# Redesigning a minibinder for BamE

The target was BamE, a subunit of the beta-barrel assembly machine from Pseudomonas.

Target sequence: MIKQSLAFAALLATLGGCATNPENPVDYVTYRHEPLVEQVKIGMTKEQALALGGPASSEMGRTVYPGSCNNYVLNHDGKEQPYYVAFDANDRVQDKGFLTCKEMETNERTKNKL

Starting minibinder, 81 residues: SAEAIRRLVRARLRQAQSDLSPPASVRRVSPDLLIVTLEDGRELEFKEEAESGTRVRYRFQLDPNTRVFLTAPKSDIEALQ

All structures and effects on binding were computed rather than measured, with each outcome reflecting how a prediction model judged the interface.

## 1. Q17M + R67K

The binder's loop residue Q17 hydrogen-bonded to BamE's T100 and E103 and made a backbone hydrogen bond with K102. R67, on binder strand 5, held target E59 through backbone pairing and a salt bridge.

The predicted effect was negative, so the starting sequence remained the working design. The variant could not be placed reliably on BamE, and neither substitution could be singled out.

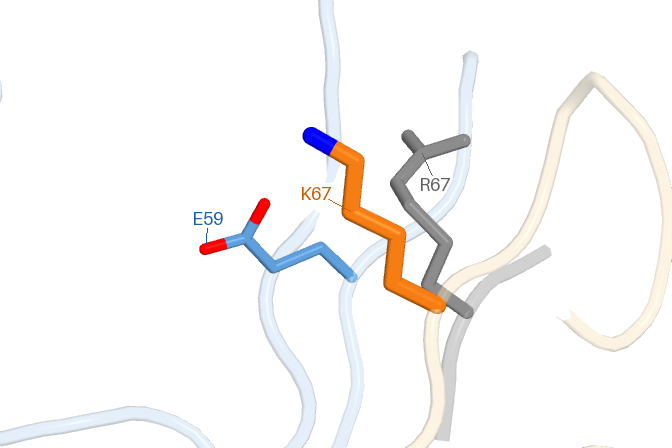
R67K beside target E59, with the old side chain gray, the new one orange and the target blue. Only one of the repeated predictions is pictured each time, with dashes for its possible hydrogen bonds; the text goes by what most predictions agree on, which may be fewer bonds.

## 2. R67H + F69H

On strand 5, R67 engaged target E59, while F69 paired backbones with target S57 and lay across S57, S58 and E59.

Two histidines had a negative predicted effect and left the binding arrangement uncertain. Their small, polar rings may have covered this target strand poorly.

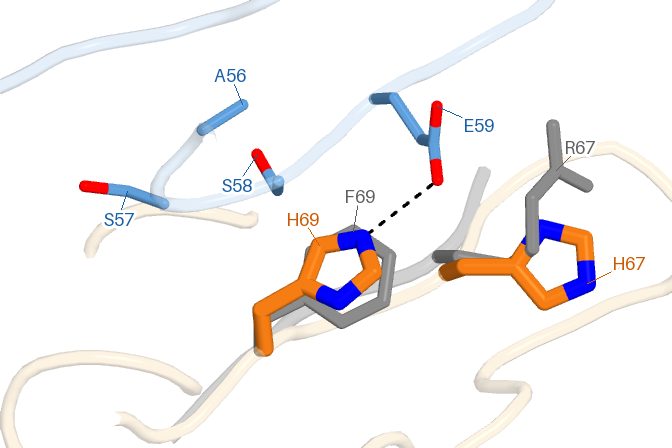
F69H and R67H alongside target A56, S57, S58 and E59.

## 3. Q17G + Q81N

Binder Q17 reached target T100, K102 and E103, whereas the terminal Q81 had no stable partner.

The predicted effect was strongly positive, and this became the working design. G17 only grazed target K102, and N81 stayed free. Elsewhere, binder Q15 moved from target V73 to N71, and binder R57 met target P55. Glycine may have let the loop and nearby helix settle differently, though it was never tested alone.

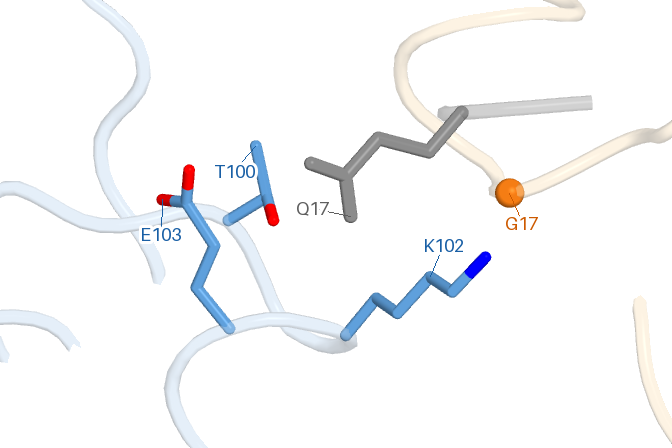
Q17G near target T100, K102 and E103.

## 4. R12S + Q15A

In binder helix 1, R12 rested against target S57. Q15 touched target N71 and hydrogen-bonded to the backbone of Y72.

Shortening both had a large positive predicted effect, and the pair was carried forward. S12 skimmed target S57 and S58, and A15 made a backbone hydrogen bond with target N71. Binder A11 now met target V73, while binder R57 traded P55 for a salt bridge with E59. Removing long, flexible side chains plausibly helped the helix fit against BamE.

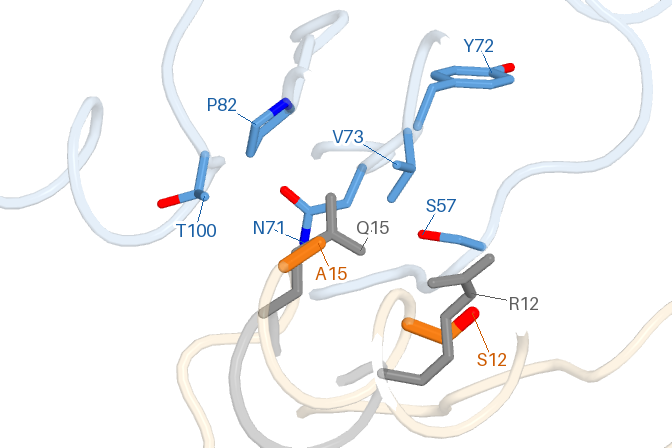
Q15A and R12S with target S57, N71, Y72, V73, P82 and T100.

## 5. S12D + A15L

Binder S12 had only slight contact with target S57 and S58, and A15 had its backbone bond to target N71.

The predicted effect was neutral, leaving the working design unchanged. D12 hydrogen-bonded to target S57, and L15 nestled against target N71, Y72, V73 and P82. However, binder A11 lost V73 and binder R57 lost its salt bridge, so the gains and losses may have cancelled.

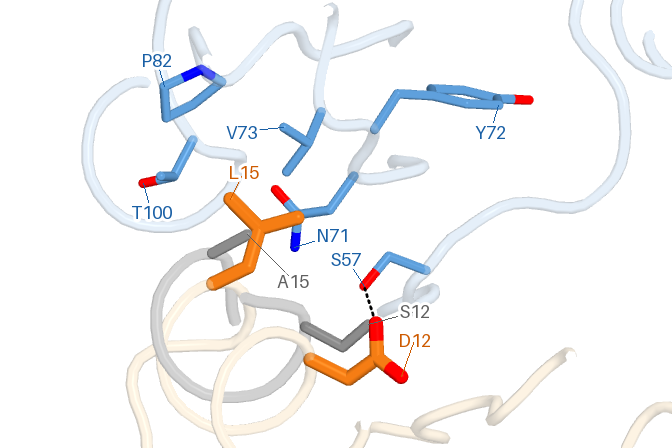
A15L and S12D with target S57, N71, Y72, V73, P82 and T100.

## 6. S12R + G17Q

This variant restored two starting residues. Binder S12 lay at the edge of target S57 and S58, and G17 made a backbone hydrogen bond with target K102.

The reversal had a strongly negative predicted effect. R12 regained target S57, and Q17 again engaged target T100 and K102. Meanwhile, binder A11, A15 and R57 lost their respective links to V73, N71 and E59. The long side chains seemed to gain local contacts at the expense of the wider fit.

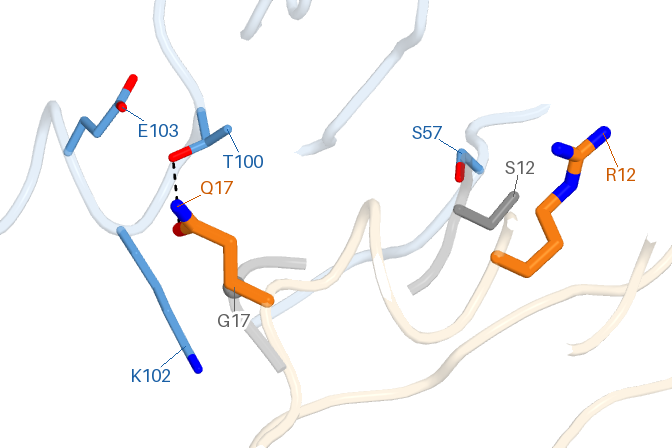
G17Q and S12R near target S57, T100, K102 and E103.

## 7. R67E + V68E

Binder R67 paired with target E59 through both backbone and charge, and its strand neighbour V68 leaned on target S58.

The predicted effect was strongly negative, with no dependable model of the complex. Two new negative charges near E59 probably caused repulsion, and losing valine, which favors strands, may have added to the cost.

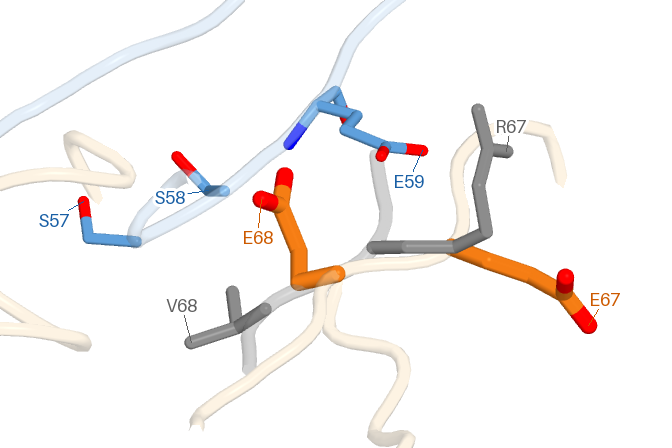
R67E and V68E laid onto the earlier design's pose, with target S57, S58 and E59.

## 8. A11S + R57I

A11, in binder helix 1, touched target V73. R57, on binder strand 4, formed a salt bridge with target E59.

Here the predicted effect was positive, and both substitutions joined the working design. S11 kept the V73 contact and added a hydrogen bond to target E80, while I57 settled against target P55. The benefit could have come from a hydroxyl meeting a carboxylate, a nonpolar side chain meeting a proline ring, or both.

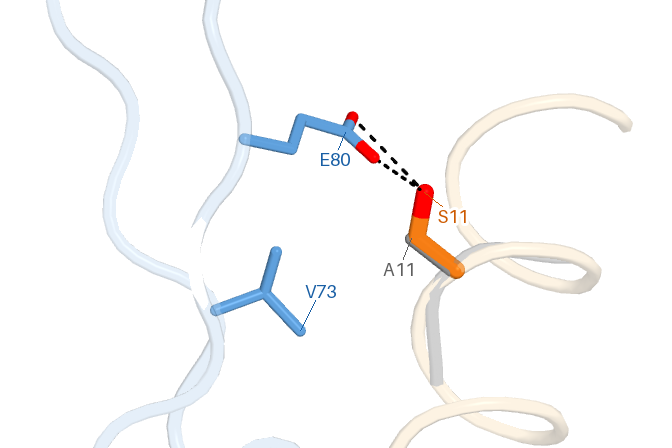
A11S beside target V73 and E80.

## 9. R42Q + E48L

Neither R42 nor E48, both on binder strand 3, had a lasting contact with BamE.

Removing their charges was neutral in the prediction, and the variant was set aside. The replacements also stayed off the interface, which likely explained the result.

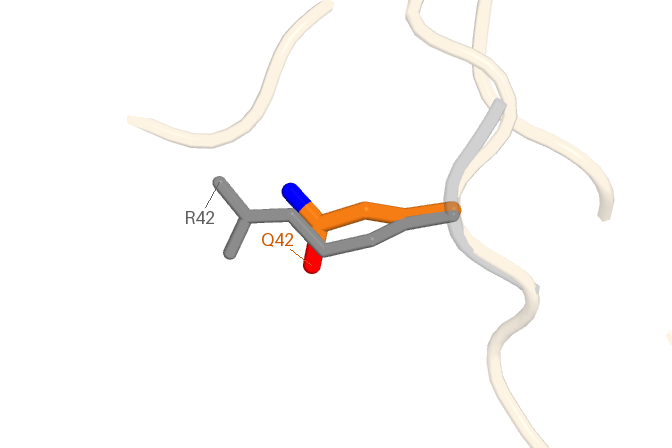
R42Q, with no target residue close enough to draw.

## 10. P31A + V56A

Binder P31 sat in a loop and V56 on strand 4, neither steadily touching the target.

Predicted binding was essentially unchanged, and the working design stood. Neither alanine engaged BamE, even though position 56 was next to the binder's interface residue I57.

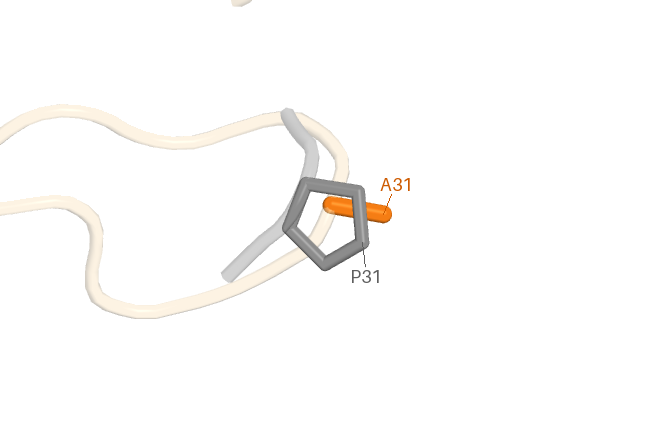
P31A, with no target residue near enough to show.

## 11. S11H + A15Y

In helix 1, S11 touched target V73 and hydrogen-bonded to E80. A15 now only brushed target S57, N71, V73 and T100.

This pair had a large negative predicted effect. Both new residues hydrogen-bonded to target E80, and Y15 lay against target V73 and P82, but position 11 lost V73. Two rings may have been too bulky for this helix face, although the contacts alone did not explain so large a drop.

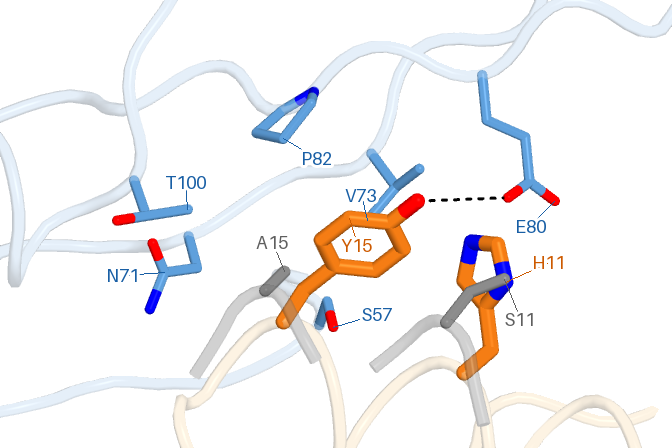
A15Y and S11H with target S57, N71, V73, E80, P82 and T100.

## 12. R67P + F69S

Binder R67 and F69 joined strand 5 to the backbone of target E59 and S57, and their side chains added a salt bridge and surface contact.

The predicted effect was strongly negative, and the binder shifted. S69 kept only the backbone bond, while P67 lost both links to E59. Binder N65 also lost its hydrogen bonds to target G61, as did G17 its bond to target K102. New contacts from binder L8, S12 and A15 to V73, S57 and N71 did not compensate. Proline lacks a backbone amide hydrogen and probably disrupted the strand pairing, though losing the phenyl ring may also have mattered.

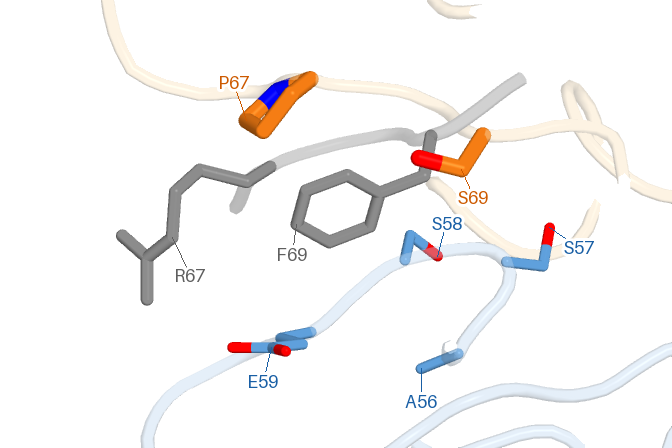
F69S and R67P alongside target A56, S57, S58 and E59.

## 13. S21P + K47R

The binder's loop residue S21 and strand 3 residue K47 had no consistent target partners.

The variant came out neutral for predicted binding and was not kept. Neither new residue gained a partner, and proline was apparently tolerated in this loop.

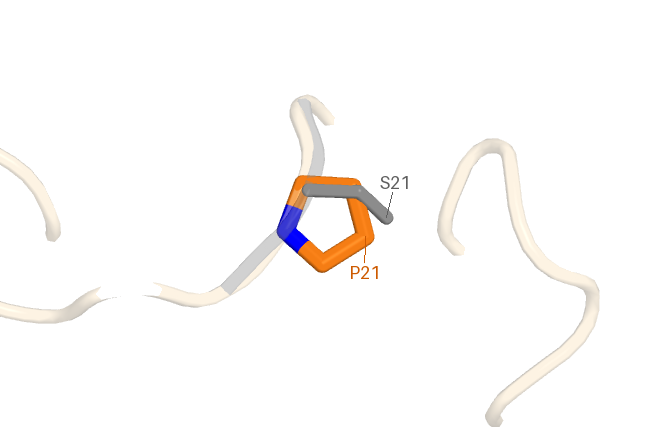
S21P, with no target residue within drawing range.

## 14. S12A + A16D

Both helix 1 residues made only light contact, S12 with target S57 and S58, and A16 with target S58, N71 and K102.

A strongly negative predicted effect followed. The light contacts persisted, but binder G17 lost its bond to target K102, and binder T71 replaced I57 against target P55. Aspartate may have been costly to accommodate so close to the target, or the serine hydroxyl may have mattered. The local contacts did not settle which.

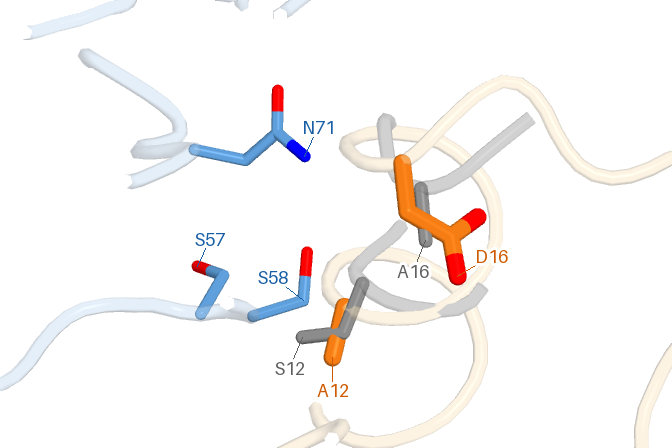
A16D and S12A near target S57, S58 and N71.

## 15. R10W + E48L

R10 in binder helix 1 and E48 on strand 3 both lacked stable contact with BamE.

The predicted effect was neutral, and the working design stayed. Neither replacement found a partner, suggesting that even tryptophan was tolerated on this helix when away from the interface.

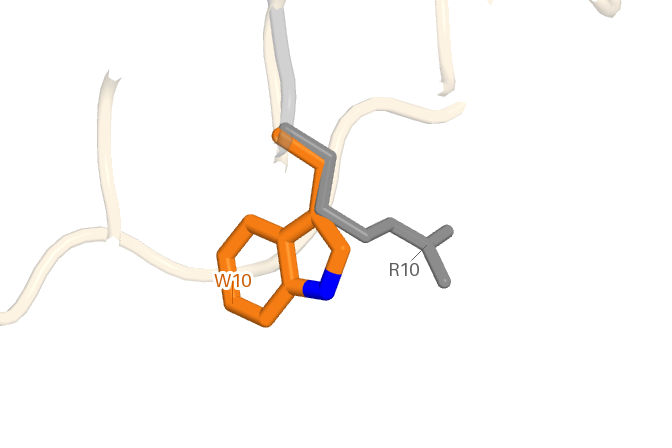
R10W, with no target residue close enough to appear.

## 16. R67L + F69L

On strand 5, R67 made a backbone bond and salt bridge with target E59. F69 paired with target S57 and covered S57 through E59.

Two leucines left predicted binding about the same and were not adopted. Both backbone bonds survived and L69 still touched E59, but the salt bridge was gone. This suggested that the strand pairing mattered more than the charge pair or the aromatic ring.

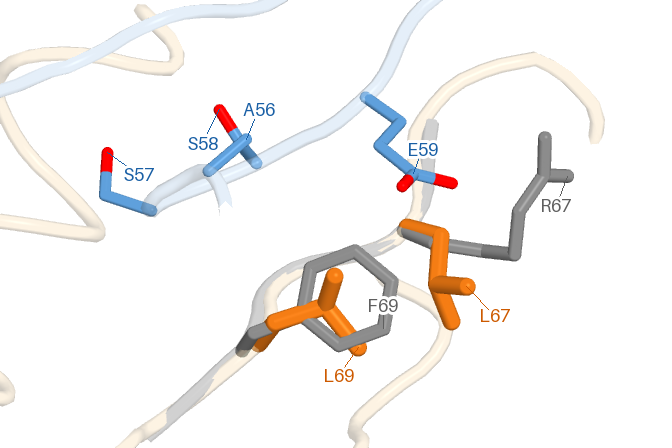
F69L and R67L alongside target A56, S57, S58 and E59.

## The final design

The best design came from variant 8 and carried A11S + R12S + Q15A + Q17G + R57I + Q81N. Its predicted binding was far better than the start's, with a confidently modelled interface.

Final sequence: SAEAIRRLVRSSLRAAGSDLSPPASVRRVSPDLLIVTLEDGRELEFKEEAESGTRVIYRFQLDPNTRVFLTAPKSDIEALN

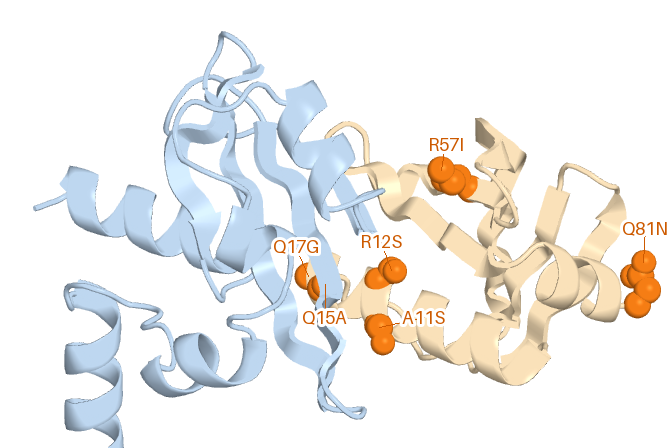
The final complex, with BamE pale blue, the binder pale orange and side chains that differ from the start as orange spheres.

## What BamE wants from a binder

The predictions favored a binder running along target S57 to G61, with backbone bonds from binder F69 to S57, R67 to E59 and N65 to G61, and binder T66 against M60. Arginine and phenylalanine suited positions 67 and 69, and two leucines did about as well. Paired histidines, glutamates at 67 and 68, and proline at 67 with serine at 69 were combinations to avoid.

On the binder's helix and following loop, the predictions favored small residues: serine at 11 beside target V73 and E80, serine at 12, alanine at 15 and 16, and glycine at 17 beside target K102. Isoleucine at 57 supplied a nonpolar contact with target P55. Aspartate at 12 with leucine at 15 was tolerated, but long side chains at 12 and 17, rings at 11 and 15, and S12A + A16D were strongly disfavored. Variants that changed only residues outside the interface made little predicted difference.